Mutations in a minibinder against a Bradyrhizobium C-methyltransferase domain-containing protein

A tyrosine on one helix of the target, a C-methyltransferase domain-containing protein from Bradyrhizobium, stood out at the site, surrounded by a helix and a loop of the 63-residue starting minibinder. Nearby, a binder strand paired with a target strand. All structures were computed, and every statement about binding came from a prediction of interface quality, not a measurement.

Target sequence: MELIDVQHIWTKGGSIRVTVQRAGGAKKPSAEVARFIAEEDRLGVDQPAYYAPYVKRIAAIRDELVAMADAAHAQGQLVAGYGVSVGTTALLPQFGLESKIDFLVDDDPKKGNVMAGPGYDIPILPPAALYERKPAFVVVFAWRYVDPIRAKHASYFAEGGKFVVPLPGISMVDSAV

Starting binder sequence: SEQEEAERLAELRREFLRKAAKEMRKLDPDDPNAPKRKEIPLPPSLYPALGVPPVIEIYVDEN

Structure prediction before any mutation:
């Protein structure tokens, strides 16, 4: 198999499509293939130095989220998370939030009742729980989808609720728009 | 440490690329029962480094 094309596909939240053919096939590789390989080589995407700025950014976001969660808990308030996915299982430990998130919500009722991992079991509740339990803030683990999520929760923000969007950089959301 | 985490992420990227290459070698354009596309999800630990949970979609050109 040989690589003949590479495309960025933004409609799936930023994926890469590669097209291959048998070796010696009829199609010629696009110029995008050579550019893509050269750019990855230039950036060093397989080297630790490529990830060092990202690791520093994650550590800073972690420190801020943990401080916010600890402050909420010191005031007797709950902290929630929005989004139950494989991505959430990766982000919880990276942000140090395994023991800080009191419950998760997800729009999909088929996500089950508990997110379990090493040393944690976090209840999964319907989004109505945001209004029943009134957490101090909600960490949006489904950060790519913050715009459609925030649009659904104008009433939460009207009651003083806040979303905290951790990526690509930490930000606060306090309105549906 | 930050250096150890950066080394871990680099190794995950290399492991992912080896897995993708292995999956590409399993595609057979002459087998009518073989898949003509394959999605290979990025390991979840790399999602935040890329800002999105990327998928590699492999399309087999049938011509």

Each mutant was built on the running best, initially the starting design, and compared with it.

Mutant 1 combined Y47R and N63Q. Binder loop residue Tyr47 had rested on target Gly87, and the terminal Asn63 had grazed target Ala26 and Lys27. Predicted affinity was about the same. The mutant could not be placed reliably, so its contacts were unknown, and it was set aside.

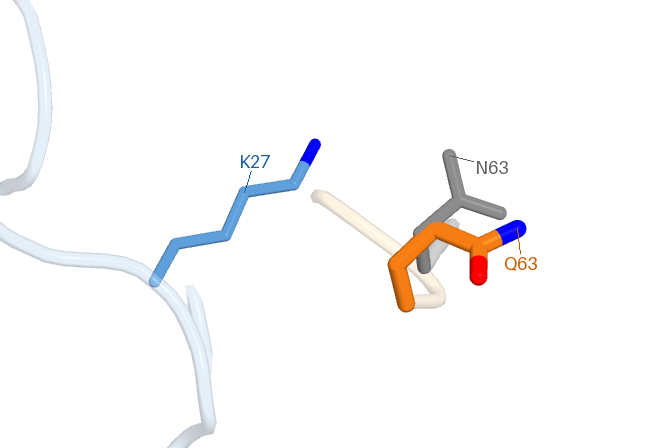
N63Q near target Lys27, with the old side chain gray, the new one orange and target residues blue. Here and below, any dashes link polar atoms that lie close in one sampled model; some don't hold up in repeat predictions, and the text doesn't count them.

Mutant 2 carried L9N and L46M. Leu9, in the binder helix, had lain against target Tyr51 and Tyr54, while loop residue Leu46 had only brushed that Tyr51. The pair was predicted to diminish binding. No dependable pose emerged, but a small polar asparagine would plausibly cover aromatic rings less well than leucine.

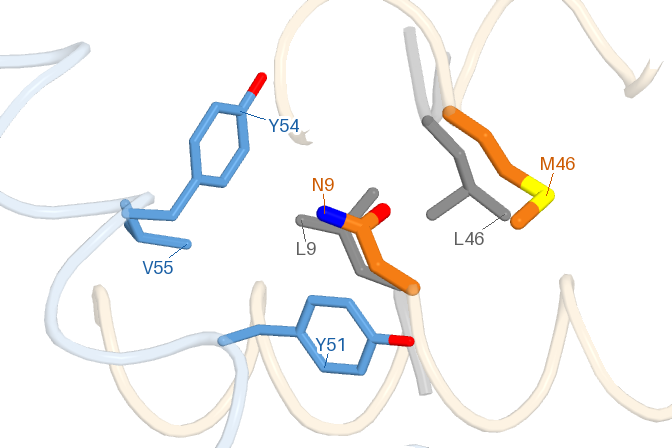
L9N and L46M laid onto the earlier pose, with target Tyr51, Tyr54 and Val55.

Mutant 3 replaced the same leucine through L9Y and added V52E at a loop valine touching target Gly13. Predicted affinity hardly moved, and neither mutation was kept. The pose was again uncertain, although tyrosine may have preserved a nonpolar surface that asparagine could not.

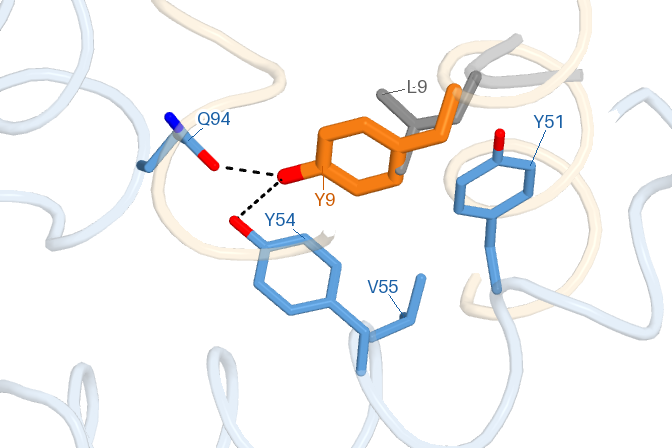
L9Y with target Tyr51, Tyr54, Val55 and Gln94.

In mutant 4, S45H changed a loop serine at the fringe of target Tyr54, Ala90 and Gln94, and I56L a strand residue against target Val18. Predicted binding was essentially unchanged. His45 reached target Ala90 and Leu56 retained the valine contact, but small gains and losses elsewhere apparently cancelled, and the starting design stayed.

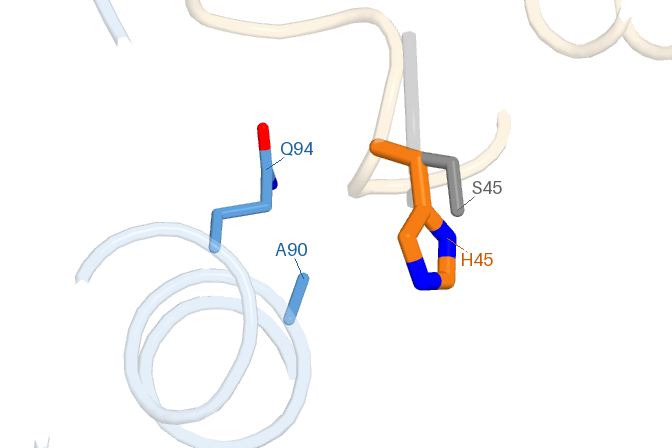
S45H with target Ala90 and Gln94.

Mutant 5 paired D30F with A49G, both in loops. Binder Asp30 had formed a salt bridge with target Arg22, and Ala49 had touched target Tyr51 and Tyr54. Predicted affinity was lower. The placement was too uncertain to read, but losing either the charge pair or the methyl group against the rings could have been responsible.

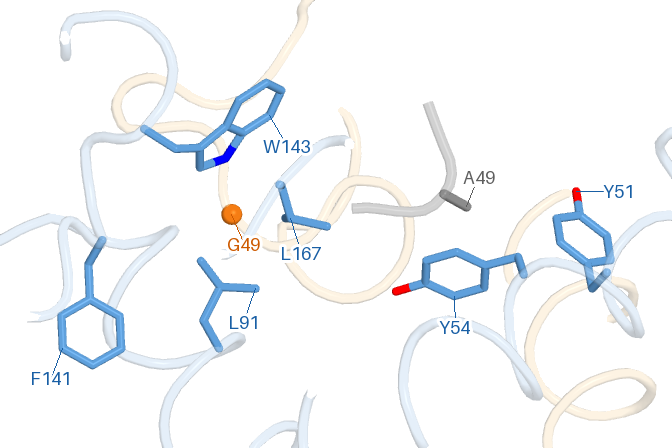
A49G laid onto the earlier pose, with target Tyr51, Tyr54, Leu91, Trp143 and Leu167.

Mutant 6 introduced P48N and A49V. Binder Pro48 had sat among target Tyr54, Leu91 and Leu167, next to the alanine facing the tyrosines. Predicted affinity was much higher, and this became the running best. Asn48 stayed against target Tyr54 and Leu91 while hydrogen bonding to Trp143 and the Gly87 backbone, and Val49 kept both tyrosine contacts. An amide can donate hydrogen bonds that proline cannot, and valine offers more nonpolar surface than alanine. Either or both may have contributed.

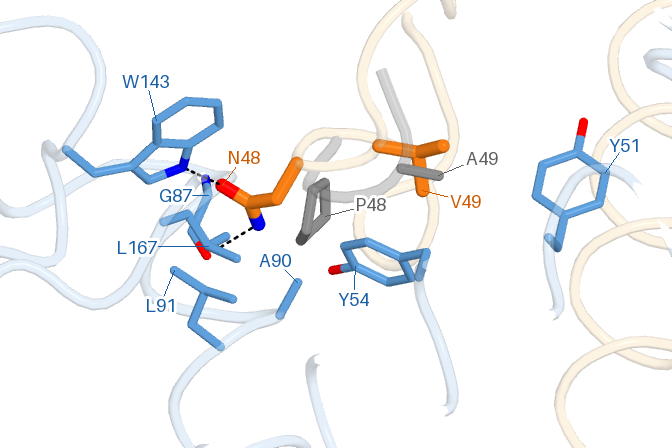
P48N and A49V with target Tyr51, Tyr54, Gly87, Leu91 and Trp143.

Mutant 7 revisited Y47R, together with P54Q. Binder Tyr47 now touched target Val86 and Gly87, its backbone hydrogen bonding to Arg144, while loop residue Pro54 lay against target Gly14 and Ser15. The mutations were predicted to boost binding, and both were carried forward. Arg47 retained the valine contact and backbone bond, and Gln54 formed a backbone hydrogen bond with target Gly14. Replacing proline frees a backbone NH, which may have extended the strand pairing, though P54Q was not tested alone.

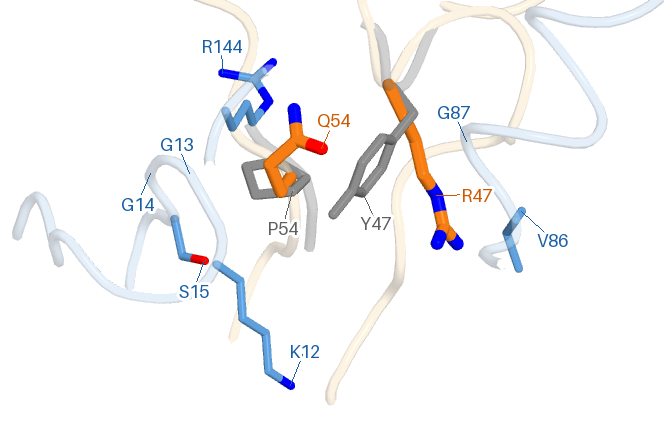
P54Q and Y47R with target Gly13, Gly14, Val86 and Arg144.

Mutant 8 comprised R13N and R47L. Arg13, in the binder helix, had formed a salt bridge with target Glu40, touched Val45 and hydrogen bonded to Tyr51; binder Arg47 had adjoined target Val86 and Arg144. Predicted affinity was much lower. Leu47 preserved its predecessor's contacts, whereas Asn13 lost the glutamate and scarcely met the other partners, suggesting that it was too short.

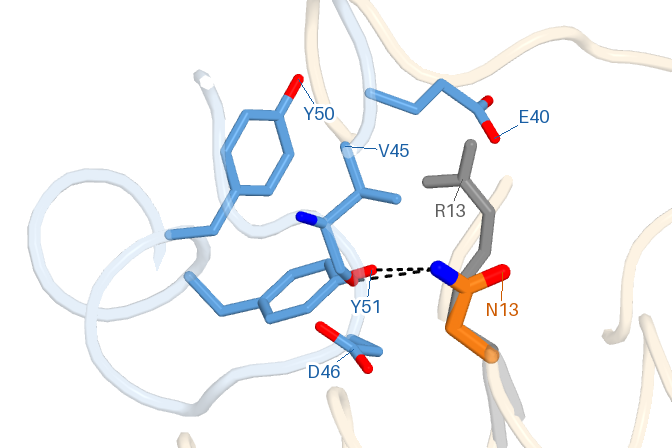
R13N with target Glu40, Val45, Asp46 and Tyr51.

In mutant 9, R14N altered a helix residue bonded to the backbone of target Asp46, and E57L a strand residue salt-bridged to target Arg17. Together they were predicted to diminish binding. Asn14 kept its hydrogen bond, and Leu57 maintained the strand pairing and reached target Ile9. The missing salt bridge was therefore a likely cause.

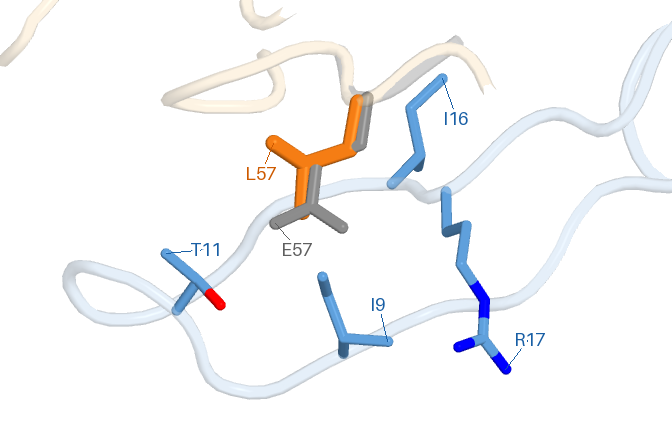
E57L with target Ile9, Thr11, Ile16 and Arg17.

Mutant 10 placed E2P and A10V in the binder helix. Glu2 had contacted target Val55, and Ala10 had fitted against target Gln47, Pro48 and Tyr51. A much lower predicted affinity followed. Pro2 largely withdrew, and although Val10 also reached target Asp46, binder Arg13 lost hold of target Tyr51. The branched valine may have crowded a close fit, or proline may have altered the start of the helix.

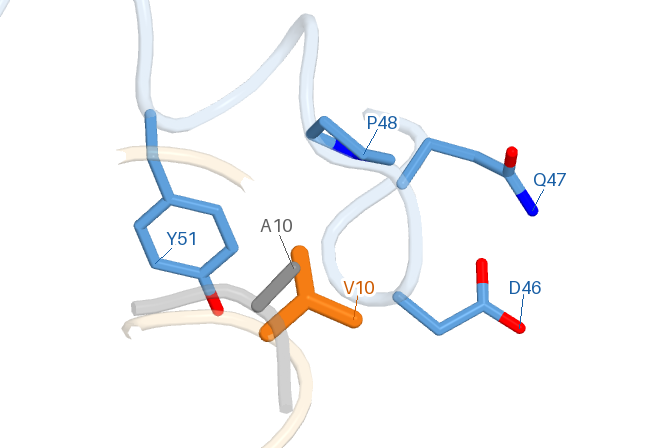
A10V with target Asp46, Gln47, Pro48 and Tyr51.

Mutant 11 contained S45D and V55A. Binder Ser45 remained peripheral, near target Ala90 and Gln94, and strand residue Val55 paired through its backbone with target Ile16. Predicted affinity was higher, making this the running best. Asp45 was still peripheral and Ala55 kept the backbone bond, so the contacts did not explain the gain.

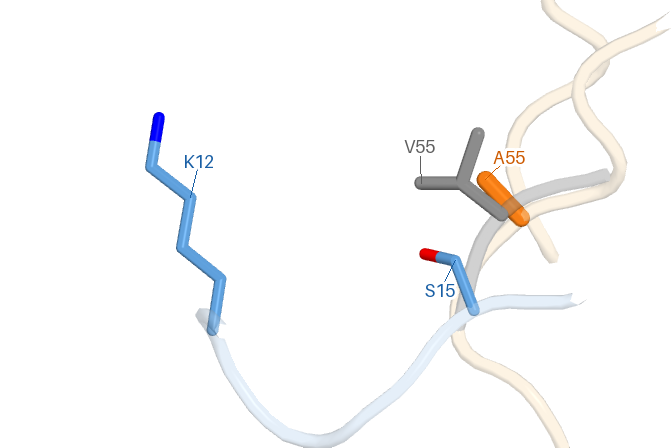
V55A with target Lys12 and Ser15.

Mutant 12 joined V49D to D61Y. Binder Val49 had covered target Tyr51 and Tyr54, and Asp61, just past the strand, had formed a salt bridge with target Lys27. These mutations were predicted to diminish binding greatly. Asp49 left the tyrosines for a salt bridge with target Arg57, and Tyr61 stayed beside the lysine without a charge to match it. Both the displaced loop and the lost charge pair were plausible costs.

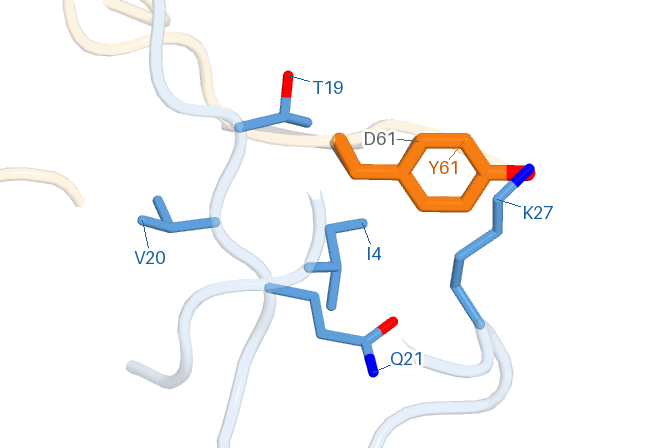
D61Y with target Ile4, Val20 and Lys27.

Mutant 13 combined R13Y, at the arginine linking target Glu40 and Tyr51, with V60L, at a strand residue touching target Met1. Predicted affinity was similar, and the running best stood. Tyr13 hydrogen bonded to target Glu40 and lay against Val45, while Leu60 added contact with target Val20. Unlike asparagine, tyrosine seemed long enough to stand in for arginine.

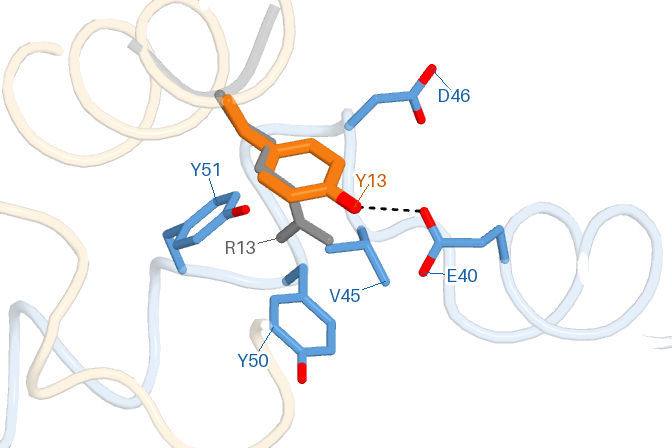
R13Y with target Glu40, Val45, Asp46 and Tyr51.

Mutant 14 coupled R13Y with V52L, whose loop valine had by now only skimmed target Tyr50. No appreciable change in binding was predicted. Tyr13 again bonded to the glutamate, and Leu52 reached target Val45, Tyr50 and Tyr51. The added surface may merely have offset losses, including binder Leu50's contact with target Pro168, and was not retained.

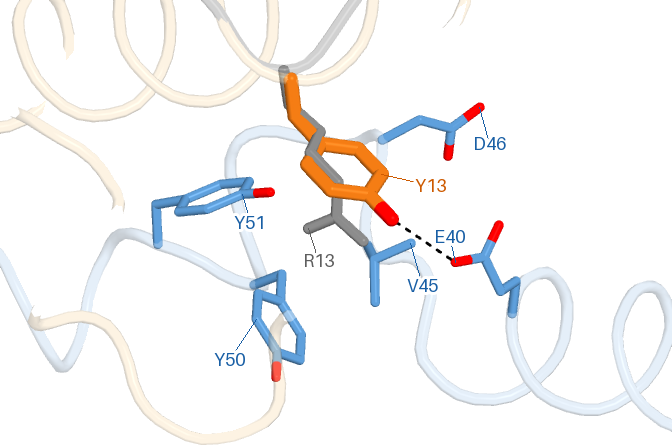
R13Y with target Glu40, Val45, Tyr50 and Tyr51.

Mutant 15 accompanied R13Y with M24A, shortening a helix methionine that touched target Val18 and Val20. Predicted affinity stayed level, leaving the running best in place. Tyr13 kept its glutamate bond, while Ala24 lost both valines, suggesting that the methionine contributed little.

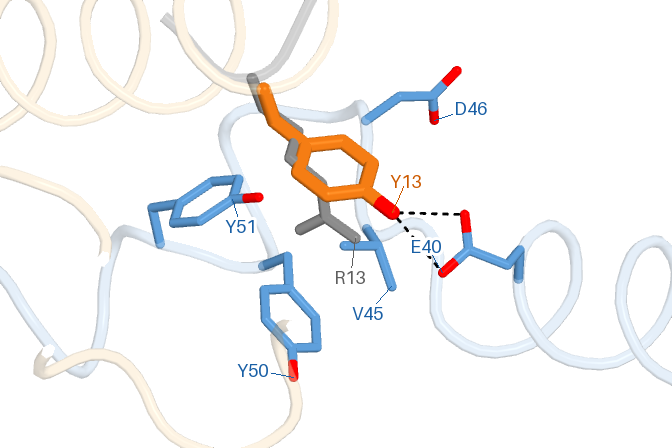
R13Y with target Glu40, Val45, Asp46 and Tyr50.

Mutant 16 carried L46I and L50F. In the binder loop, Leu46 had touched target Tyr51, and Leu50 target Trp143 and Pro168. Predicted affinity was comparable, and neither was adopted. Ile46 kept its contact, whereas Phe50 traded its partners for a backbone hydrogen bond to target Tyr50, apparently an even exchange.

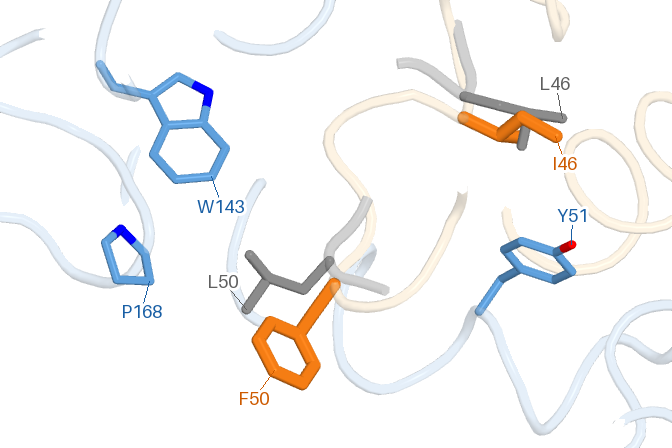
L50F and L46I with target Tyr51, Trp143 and Pro168.

The best design overall was mutant 11, carrying S45D, Y47R, P48N, A49V, P54Q and V55A. Its modelled interface was confident, and its predicted affinity was much higher than at the start.

Final binder sequence: SEQEEAERLAELRREFLRKAAKEMRKLDPDDPNAPKRKEIPLPPDLRNVLGVPQAIEIYVDEN

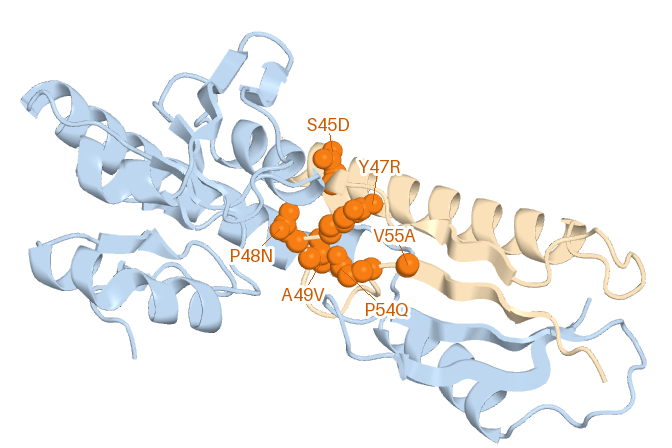
The final complex, with the target pale blue, the binder pale orange and side chains differing from the start as orange spheres.

Although mutations were tested only in pairs, the predictions favored nonpolar cover for target Tyr51 and Tyr54, from leucine at binder position 9 and valine at 49, with a small alanine at 10. They favored an amide at binder position 48 to bond with target Trp143 and Gly87, and a long hydrogen bond donor at 13, arginine or tyrosine, to reach target Glu40. Backbone pairing ran along target Gly14 to Val20, with glutamine preferred to proline at binder position 54. Acidic residues at binder positions 30, 57 and 61 matched target Arg22, Arg17 and Lys27. Removing those charges accompanied lower predicted affinity, as did asparagine at binder position 9 or 13, glycine or aspartate at 49, and proline at 2 combined with valine at 10.